The target is an archaeal cyclophilin TM1367-like domain-containing protein.

Target sequence: MQIKIITDKFEFKAILDESQTAKAIYDSLPIKAKGFRWGGEIYFSIPIHVDYENPKEIVNKGDLAFWPQGDAFCIFFGKTPASLEKEIRPASAVNVFGRIEGSLDNLDLVKDGETISVERD

Starting minibinder sequence: MEEIKKKILEELDKLEEEFEEEFERKGIKEPYKSKEIKALADLFFIKLMKAKIETGKEEMTEKSVKKIKKKIEKLKKGLKELQ

Folding the sequences together gives this model.
């Protein structure tokens, strides 16, 4: 399952895994929401809820994750304010459901409060 | 439901401001302690909920309003614990 994440200035392609979280998100597209920044994370509300699925407290650079606590789509591309050393740490456990393809460099240029759109690719 | 939506947003605005003021007042900065990370999660939830309500993505039914009010009470408790 392939998706596009569209910001004011950039477009990012991603691949979703075979998790129930990934399937639920894919079936809910398209999504348009106000995005928020938290260091090396972009997060925004989505119109679904799924329970924890193989929850992770540490994620990898480029991971897409779902935060069940706030029904949020999260994009991790660097250290967060919760990170220790070089780890990438969410505020609490998340369901990793996919990854950004290609360069992550432009993710840091996405501004707090800008509109994020997600579509099937 | 428009008046209820407005009152909820005002209450969430106040809570968001109070959390941010408390972080500032206490000089809370990286690296965050476990308790402070919990308060950050509450702040993230407030921001997400406000955005969902403002854009009309949250259906304002009697049932959903009741759930939102319960969440607001939990957020107030979290703020008190931060203080």

Every structure and binding outcome described here is a computational prediction, not a measurement.

## Round 1: K57M

The mutation K57M, in a loop of the binder, outperforms the starting design in silico by a wide margin. The lysine donates a hydrogen bond to the backbone of target K32, whereas the methionine lies against target S45, I46 and P47. Binder K52 also gains a salt bridge with target D71. A flexible, uncharged side chain probably suits this partly nonpolar patch because it can cover the surface without burying a charge. K57M is carried forward.

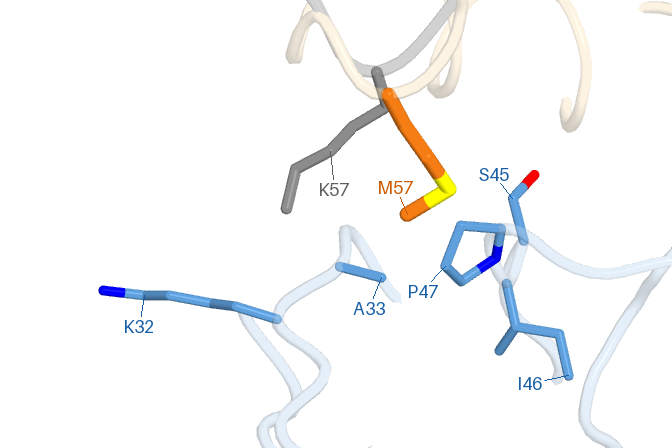
K57M is shown with the old side chain in gray, the new one in orange, and target K32, A33, S45, I46 and P47 in blue. Throughout, dashed lines are the polar contacts of just the one model drawn; some don't hold up in repeat predictions, and the text doesn't count them.

## Round 2: E30P

With E30P, in another binder loop, the variant performs about as well in silico as the best design so far. Glutamate rests against target P81, while proline only grazes it, and binder A51 picks up a contact with target K34. The small loss and gain may offset each other. E30 stays.

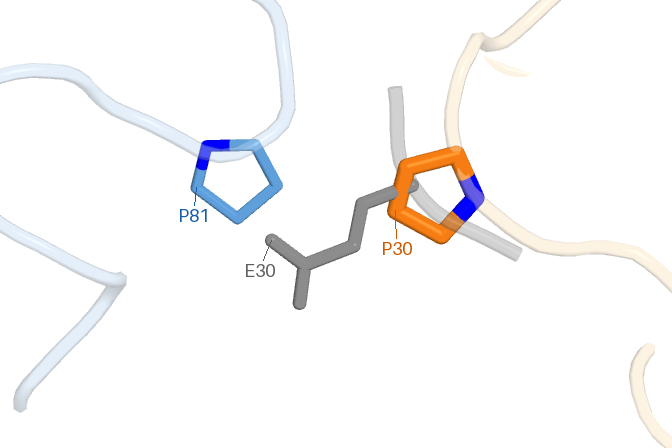
E30P is shown beside target P81.

## Round 3: M57R

M57R returns a positive charge to binder position 57 and heavily underperforms the best design so far in silico. Arginine touches target I46 and hydrogen-bonds to the backbone of target S45, but gives up methionine's packing against target S45 and P47. The backbone hydrogen bond between binder L48 and target S45 also disappears. A new polar bond seems a poor exchange for close nonpolar contact here.

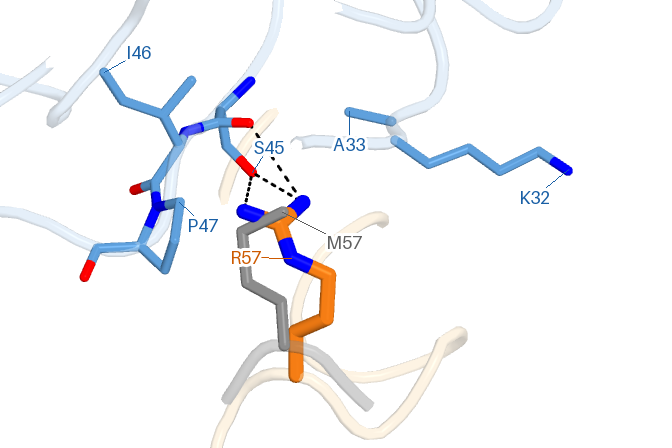
M57R is shown with target K32, A33, S45, I46 and P47.

## Round 4: E30L

Placing a leucine in the binder loop through E30L gives a variant that underperforms the best design so far in silico. Leucine sits against target P81 just as glutamate does, so the contacts do not explain the decline. The predictions give no reward for the added hydrophobicity.

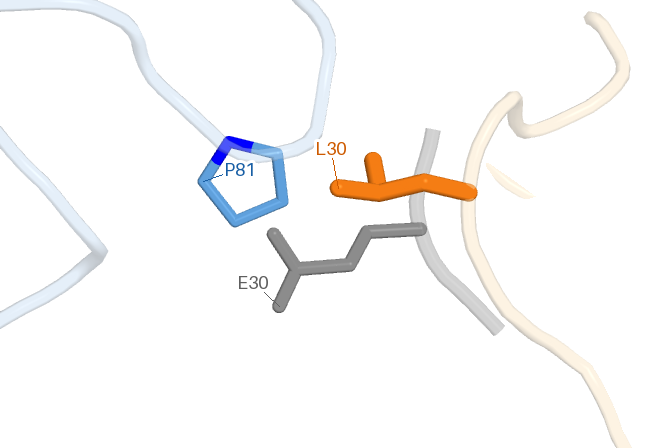
E30L is shown next to target P81.

## Round 5: E30F

An aromatic ring at the same position, E30F, also underperforms the best design so far in silico. Phenylalanine leaves target P81 for target A82 and L84. Binder Y32 gains a contact with target A82 and binder A51 with target K34, but binder I37 loses its hold on target A82 and A91. The bulky ring appears to rearrange this part of the interface, making new contacts at the expense of existing ones.

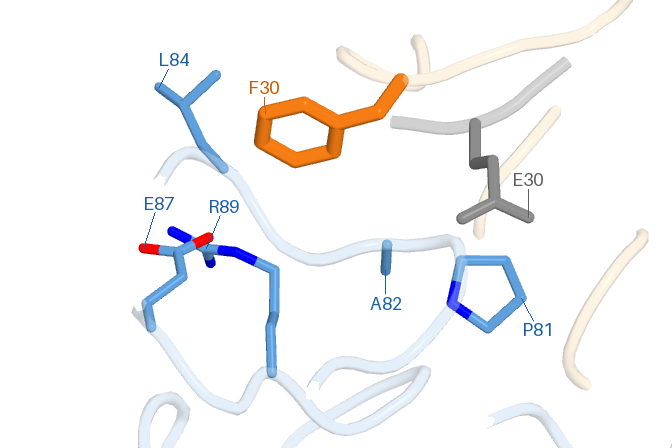
E30F is shown with target P81, A82, L84, E87 and R89, the old binder laid onto the new pose.

## Round 6: K47M

K47M, in the binder's second helix, underperforms in silico relative to the best design so far. Both side chains lie against target F36, and the contacts offer no clear cause. Lysine can present its hydrocarbon stem to an aromatic ring while keeping its charged tip in water, which may be useful here. The same exchange that is favored at binder position 57 does not transfer to this site.

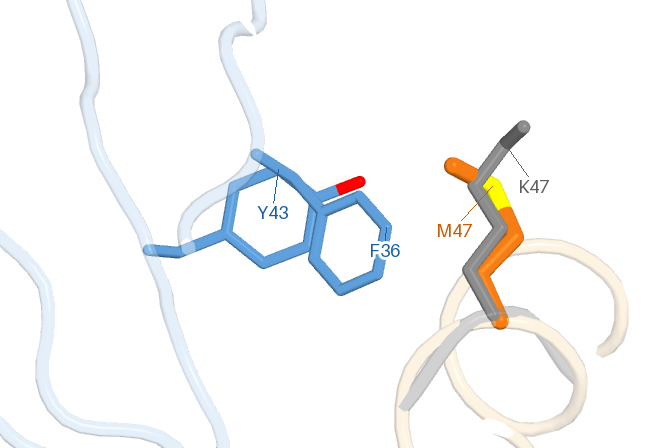
K47M is shown with target F36 and Y43.

## Round 7: K52G

Removing a side chain from the second helix with K52G makes the variant underperform the best design so far by a large margin in silico. Lysine packs against target S45 and pairs with target D71, while glycine keeps no lasting contact. Binder L48 also loses its backbone hydrogen bond to target S45. Glycine tends to destabilize helices, so the cost may combine missing contacts with a looser backbone.

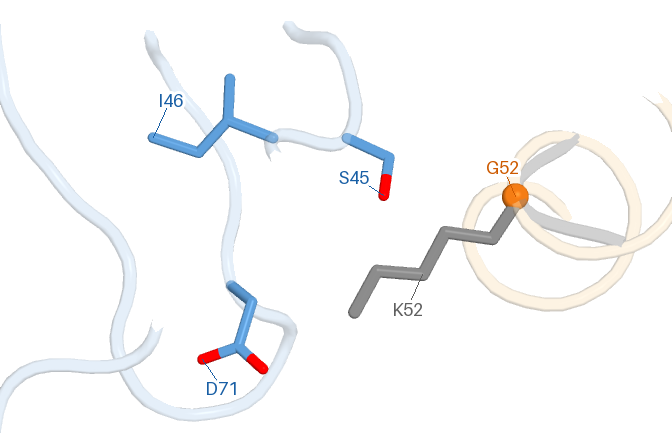
K52G is shown with target S45, I46 and D71.

## Round 8: M57A

M57A shortens the binder's loop methionine to a methyl group, and the variant greatly underperforms the best design so far in silico. Alanine makes no stable contact with target S45, I46 or P47, and the backbone hydrogen bond from binder L48 to target S45 is lost again. This suggests that the benefit of K57M comes from the surface methionine covers, and that simply removing lysine's charge is not enough.

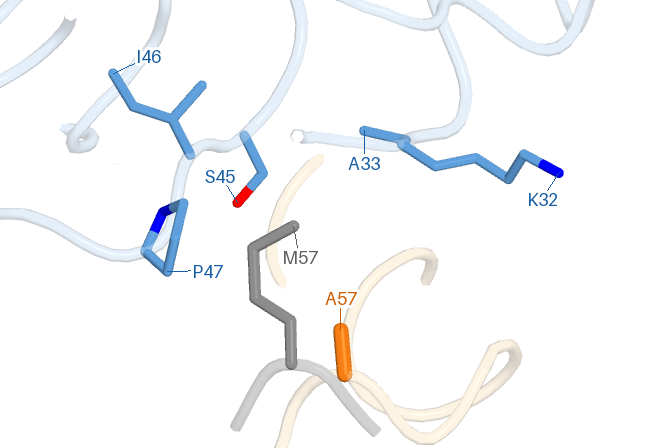
M57A is shown with target K32, A33, S45, I46 and P47.

## Round 9: L40H

L40H, in the second helix, outperforms the best design so far in silico. Leucine only packs against target W38, whereas histidine keeps that packing and adds a hydrogen bond to the same residue. In the nearby loop, binder P31 comes into contact with target L84. A flat ring with polar nitrogens plausibly complements tryptophan, which offers both an aromatic face and a hydrogen-bonding group. L40H is carried forward alongside K57M.

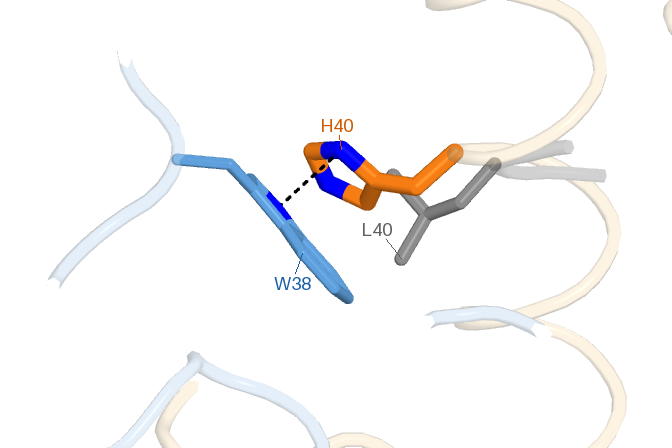
L40H is shown beside target W38.

## Round 10: M57L

The conservative loop mutation M57L sharply underperforms the best design so far in silico. Leucine only brushes target S45 and P47 and no longer reaches target I46. Farther off, binder E30 separates from target P81, and binder P31 from target L84. Hydrophobicity alone appears insufficient at position 57: the shorter, branched leucine probably cannot follow the surface as methionine does.

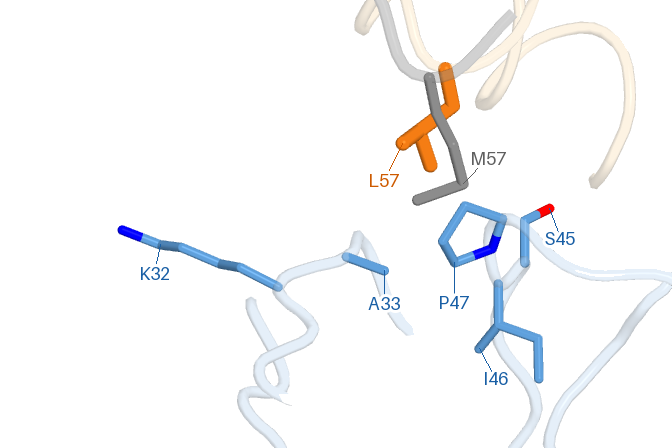
M57L is shown with target K32, A33, S45, I46 and P47.

## Round 11: E30D

Although E30D keeps the loop's negative charge, it underperforms the best design so far in silico by a wide margin. Aspartate, shorter by a methylene group, has no persistent contact with the target. Binder Y32 loses its packing and its backbone hydrogen bond with target P81, and binder I37 leaves target A82. Instead, binder P31 meets target A82 and binder Y32 meets target L84. The loop seems to slip into a less favorable register, suggesting that glutamate contributes more than its charge.

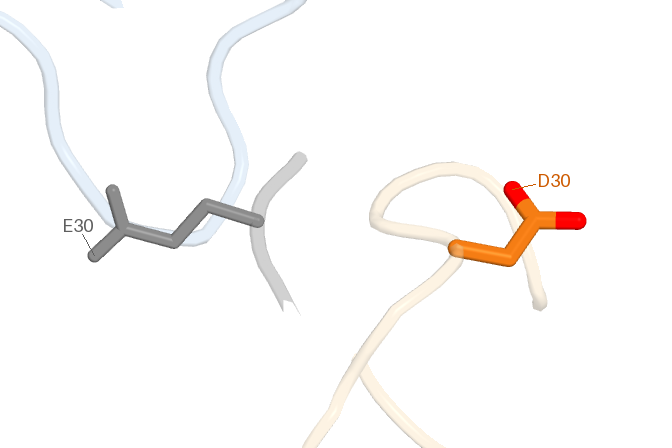
E30D is shown with the old binder laid onto the new pose and no target residue near enough to be drawn.

## Round 12: K47W

With K47W in the second helix, the variant severely underperforms the best design so far in silico. Lysine rests against target F36, but the tryptophan variant cannot be placed reliably on the target, so its contacts cannot be interpreted. The large, rigid ring may be hard to accommodate, though this is conjecture. Neither nonpolar replacement tried here matches lysine.

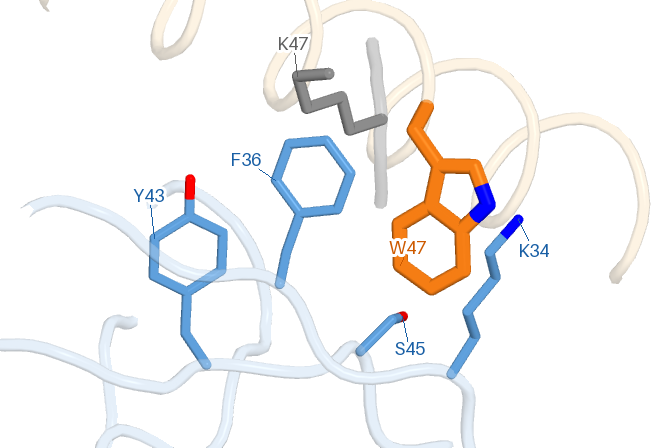
K47W is shown with target K34, F36, Y43 and S45.

## Round 13: M57A

M57A, now made in a binder carrying H40, again greatly underperforms the best design so far in silico. As before, alanine forfeits the packing against target S45, I46 and P47. This time the other binder loop loosens too: E30 leaves target P81, P31 leaves target L84, and Y32 loses its backbone hydrogen bond with target P81. Methionine may therefore help seat the binder as a whole.

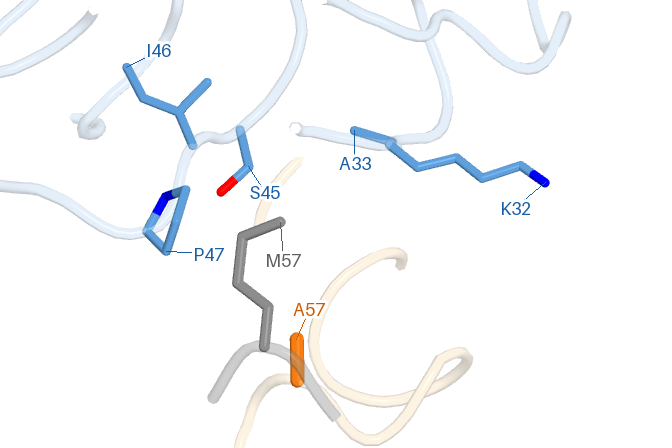
M57A is shown among target K32, A33, S45, I46 and P47.

## Round 14: K52R

Exchanging one basic residue for another in the second helix, K52R outperforms the best design so far in silico. Arginine retains the packing against target S45, but the salt bridge to target D71 gives way to a hydrogen bond with the backbone of target I46. Its longer reach and broad guanidinium group probably suit a backbone carbonyl, securing the same target segment that binder M57 covers. An exposed salt bridge, weakened by water, may cost little to give up. K52R joins K57M and L40H.

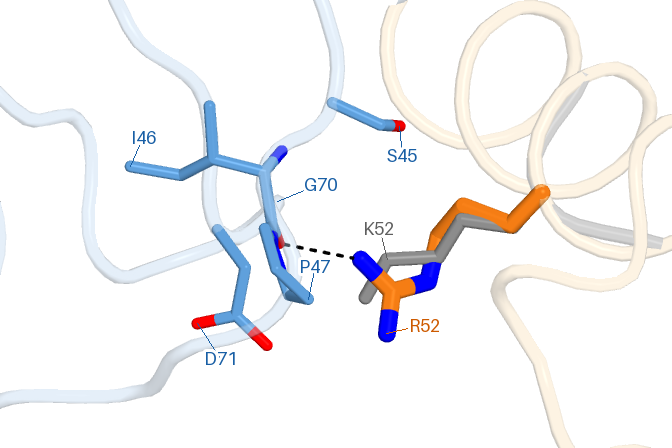
K52R is shown with target S45, I46, P47, G70 and D71.

## Round 15: A41E

A41E introduces a charge into the second helix and heavily underperforms the best design so far in silico. Glutamate keeps alanine's contact with target W67 and even adds a hydrogen bond to target S92. However, binder E30, P31 and Y32 lose their packing against target P81, L84 and W38, respectively. A larger, charged side chain beside the tryptophan probably disturbs the fit more than the new bond can repay.

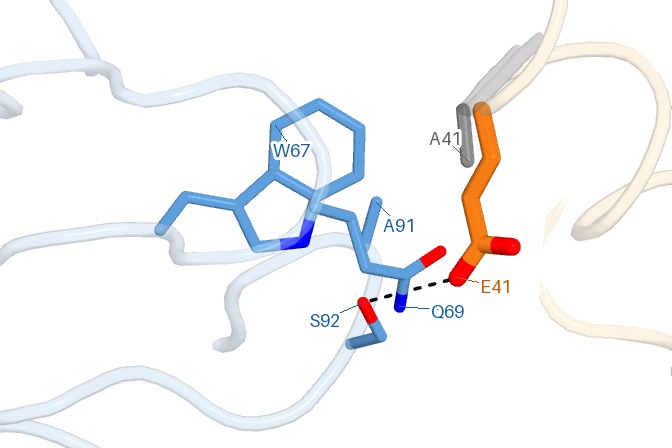
A41E is shown with target W67, Q69, A91 and S92.

## Round 16: Y32F

Y32F removes only a hydroxyl group from the binder loop, yet the variant underperforms the best design so far by a large margin in silico. Tyrosine packs against target W38 and P81, and its backbone hydrogen-bonds to that of P81. Phenylalanine retains only the P81 packing, and binder E30 loses its own contact with that proline. Since the lost bond joins main-chain atoms, the hydroxyl presumably acts indirectly, perhaps by orienting the ring and with it the loop.

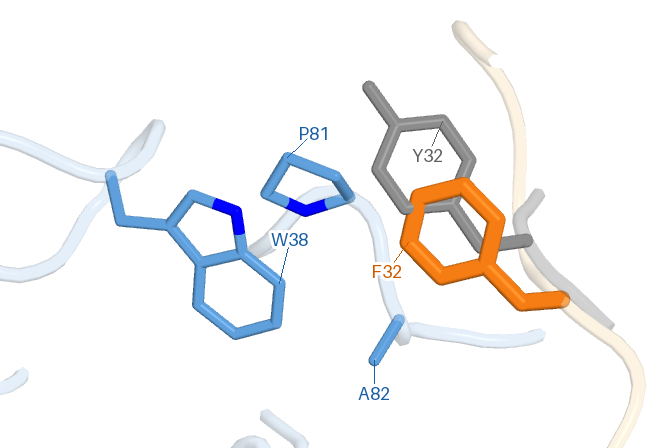
Y32F is shown with target W38, P81 and A82.

## Round 17: P31A

The neighboring loop mutation P31A underperforms the best design so far in silico. Proline lies against target L84, while alanine touches target A82 and forms a backbone hydrogen bond with target P81. Binder Y32 loses its own bond to that residue and its contact with target W38, and binder E30 parts from target P81. Proline's restricted backbone probably holds the loop in the register that lets its neighbors engage.

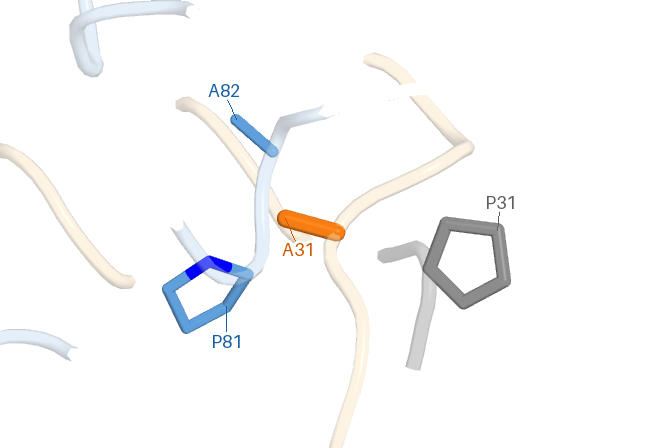
P31A is shown with target P81 and A82, the old binder laid onto the new pose.

## What the predictions favor

The best design overall carries L40H/K52R/K57M. It far outperforms the starting design in silico, and its interface is modelled with confidence.

Final sequence: MEEIKKKILEELDKLEEEFEEEFERKGIKEPYKSKEIKAHADLFFIKLMKARIETGMEEMTEKSVKKIKKKIEKLKKGLKELQ

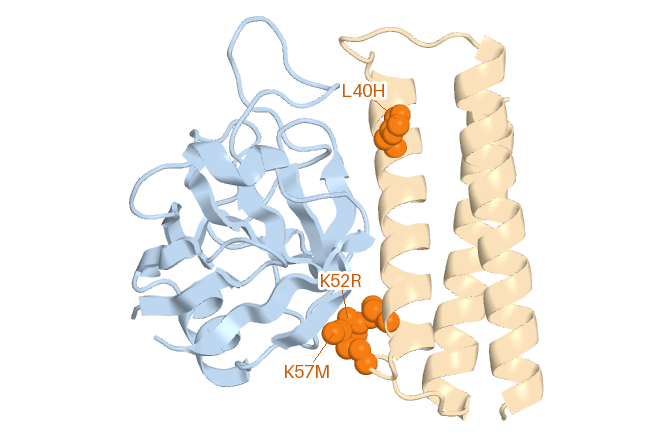
The whole final complex is shown with the target in pale blue, the binder in pale orange, and the side chains introduced by L40H/K52R/K57M as orange spheres.

The binder's second helix carries the center of the modelled interface. Binder F44 lies against target W38, Y43, W67 and A91, binder L48 against target Y43, F44, S45, W67, G70 and A72, and binder I37 and A51 against target A82/A91 and F36, respectively. These positions are never varied, so their apparent need for nonpolar side chains rests on the structure alone. Around them, the predictions favor a small alanine at 41 beside target W67, lysine at 47 against target F36, and histidine at 40 against target W38. The histidine keeps its packing in the final model but not its hydrogen bond, so that bond is an uncertain explanation for its advantage.

Along target S45, I46 and P47, the predictions favor a long, flexible, uncharged methionine at binder position 57 and an arginine at 52 that can reach the target backbone. Against the target loop from P81 to L84, they favor keeping binder E30, P31 and Y32, with proline tolerated at 30.

Predicted binding suffers from a shorter, branched or charged residue at binder position 57, glycine at 52, methionine or tryptophan at 47, and glutamate at 41. It also suffers from aspartate, leucine or phenylalanine at 30, alanine at 31, and phenylalanine at 32. Overall, the predictions favor side chains that improve their own fit to this target while leaving their neighbors' contacts intact.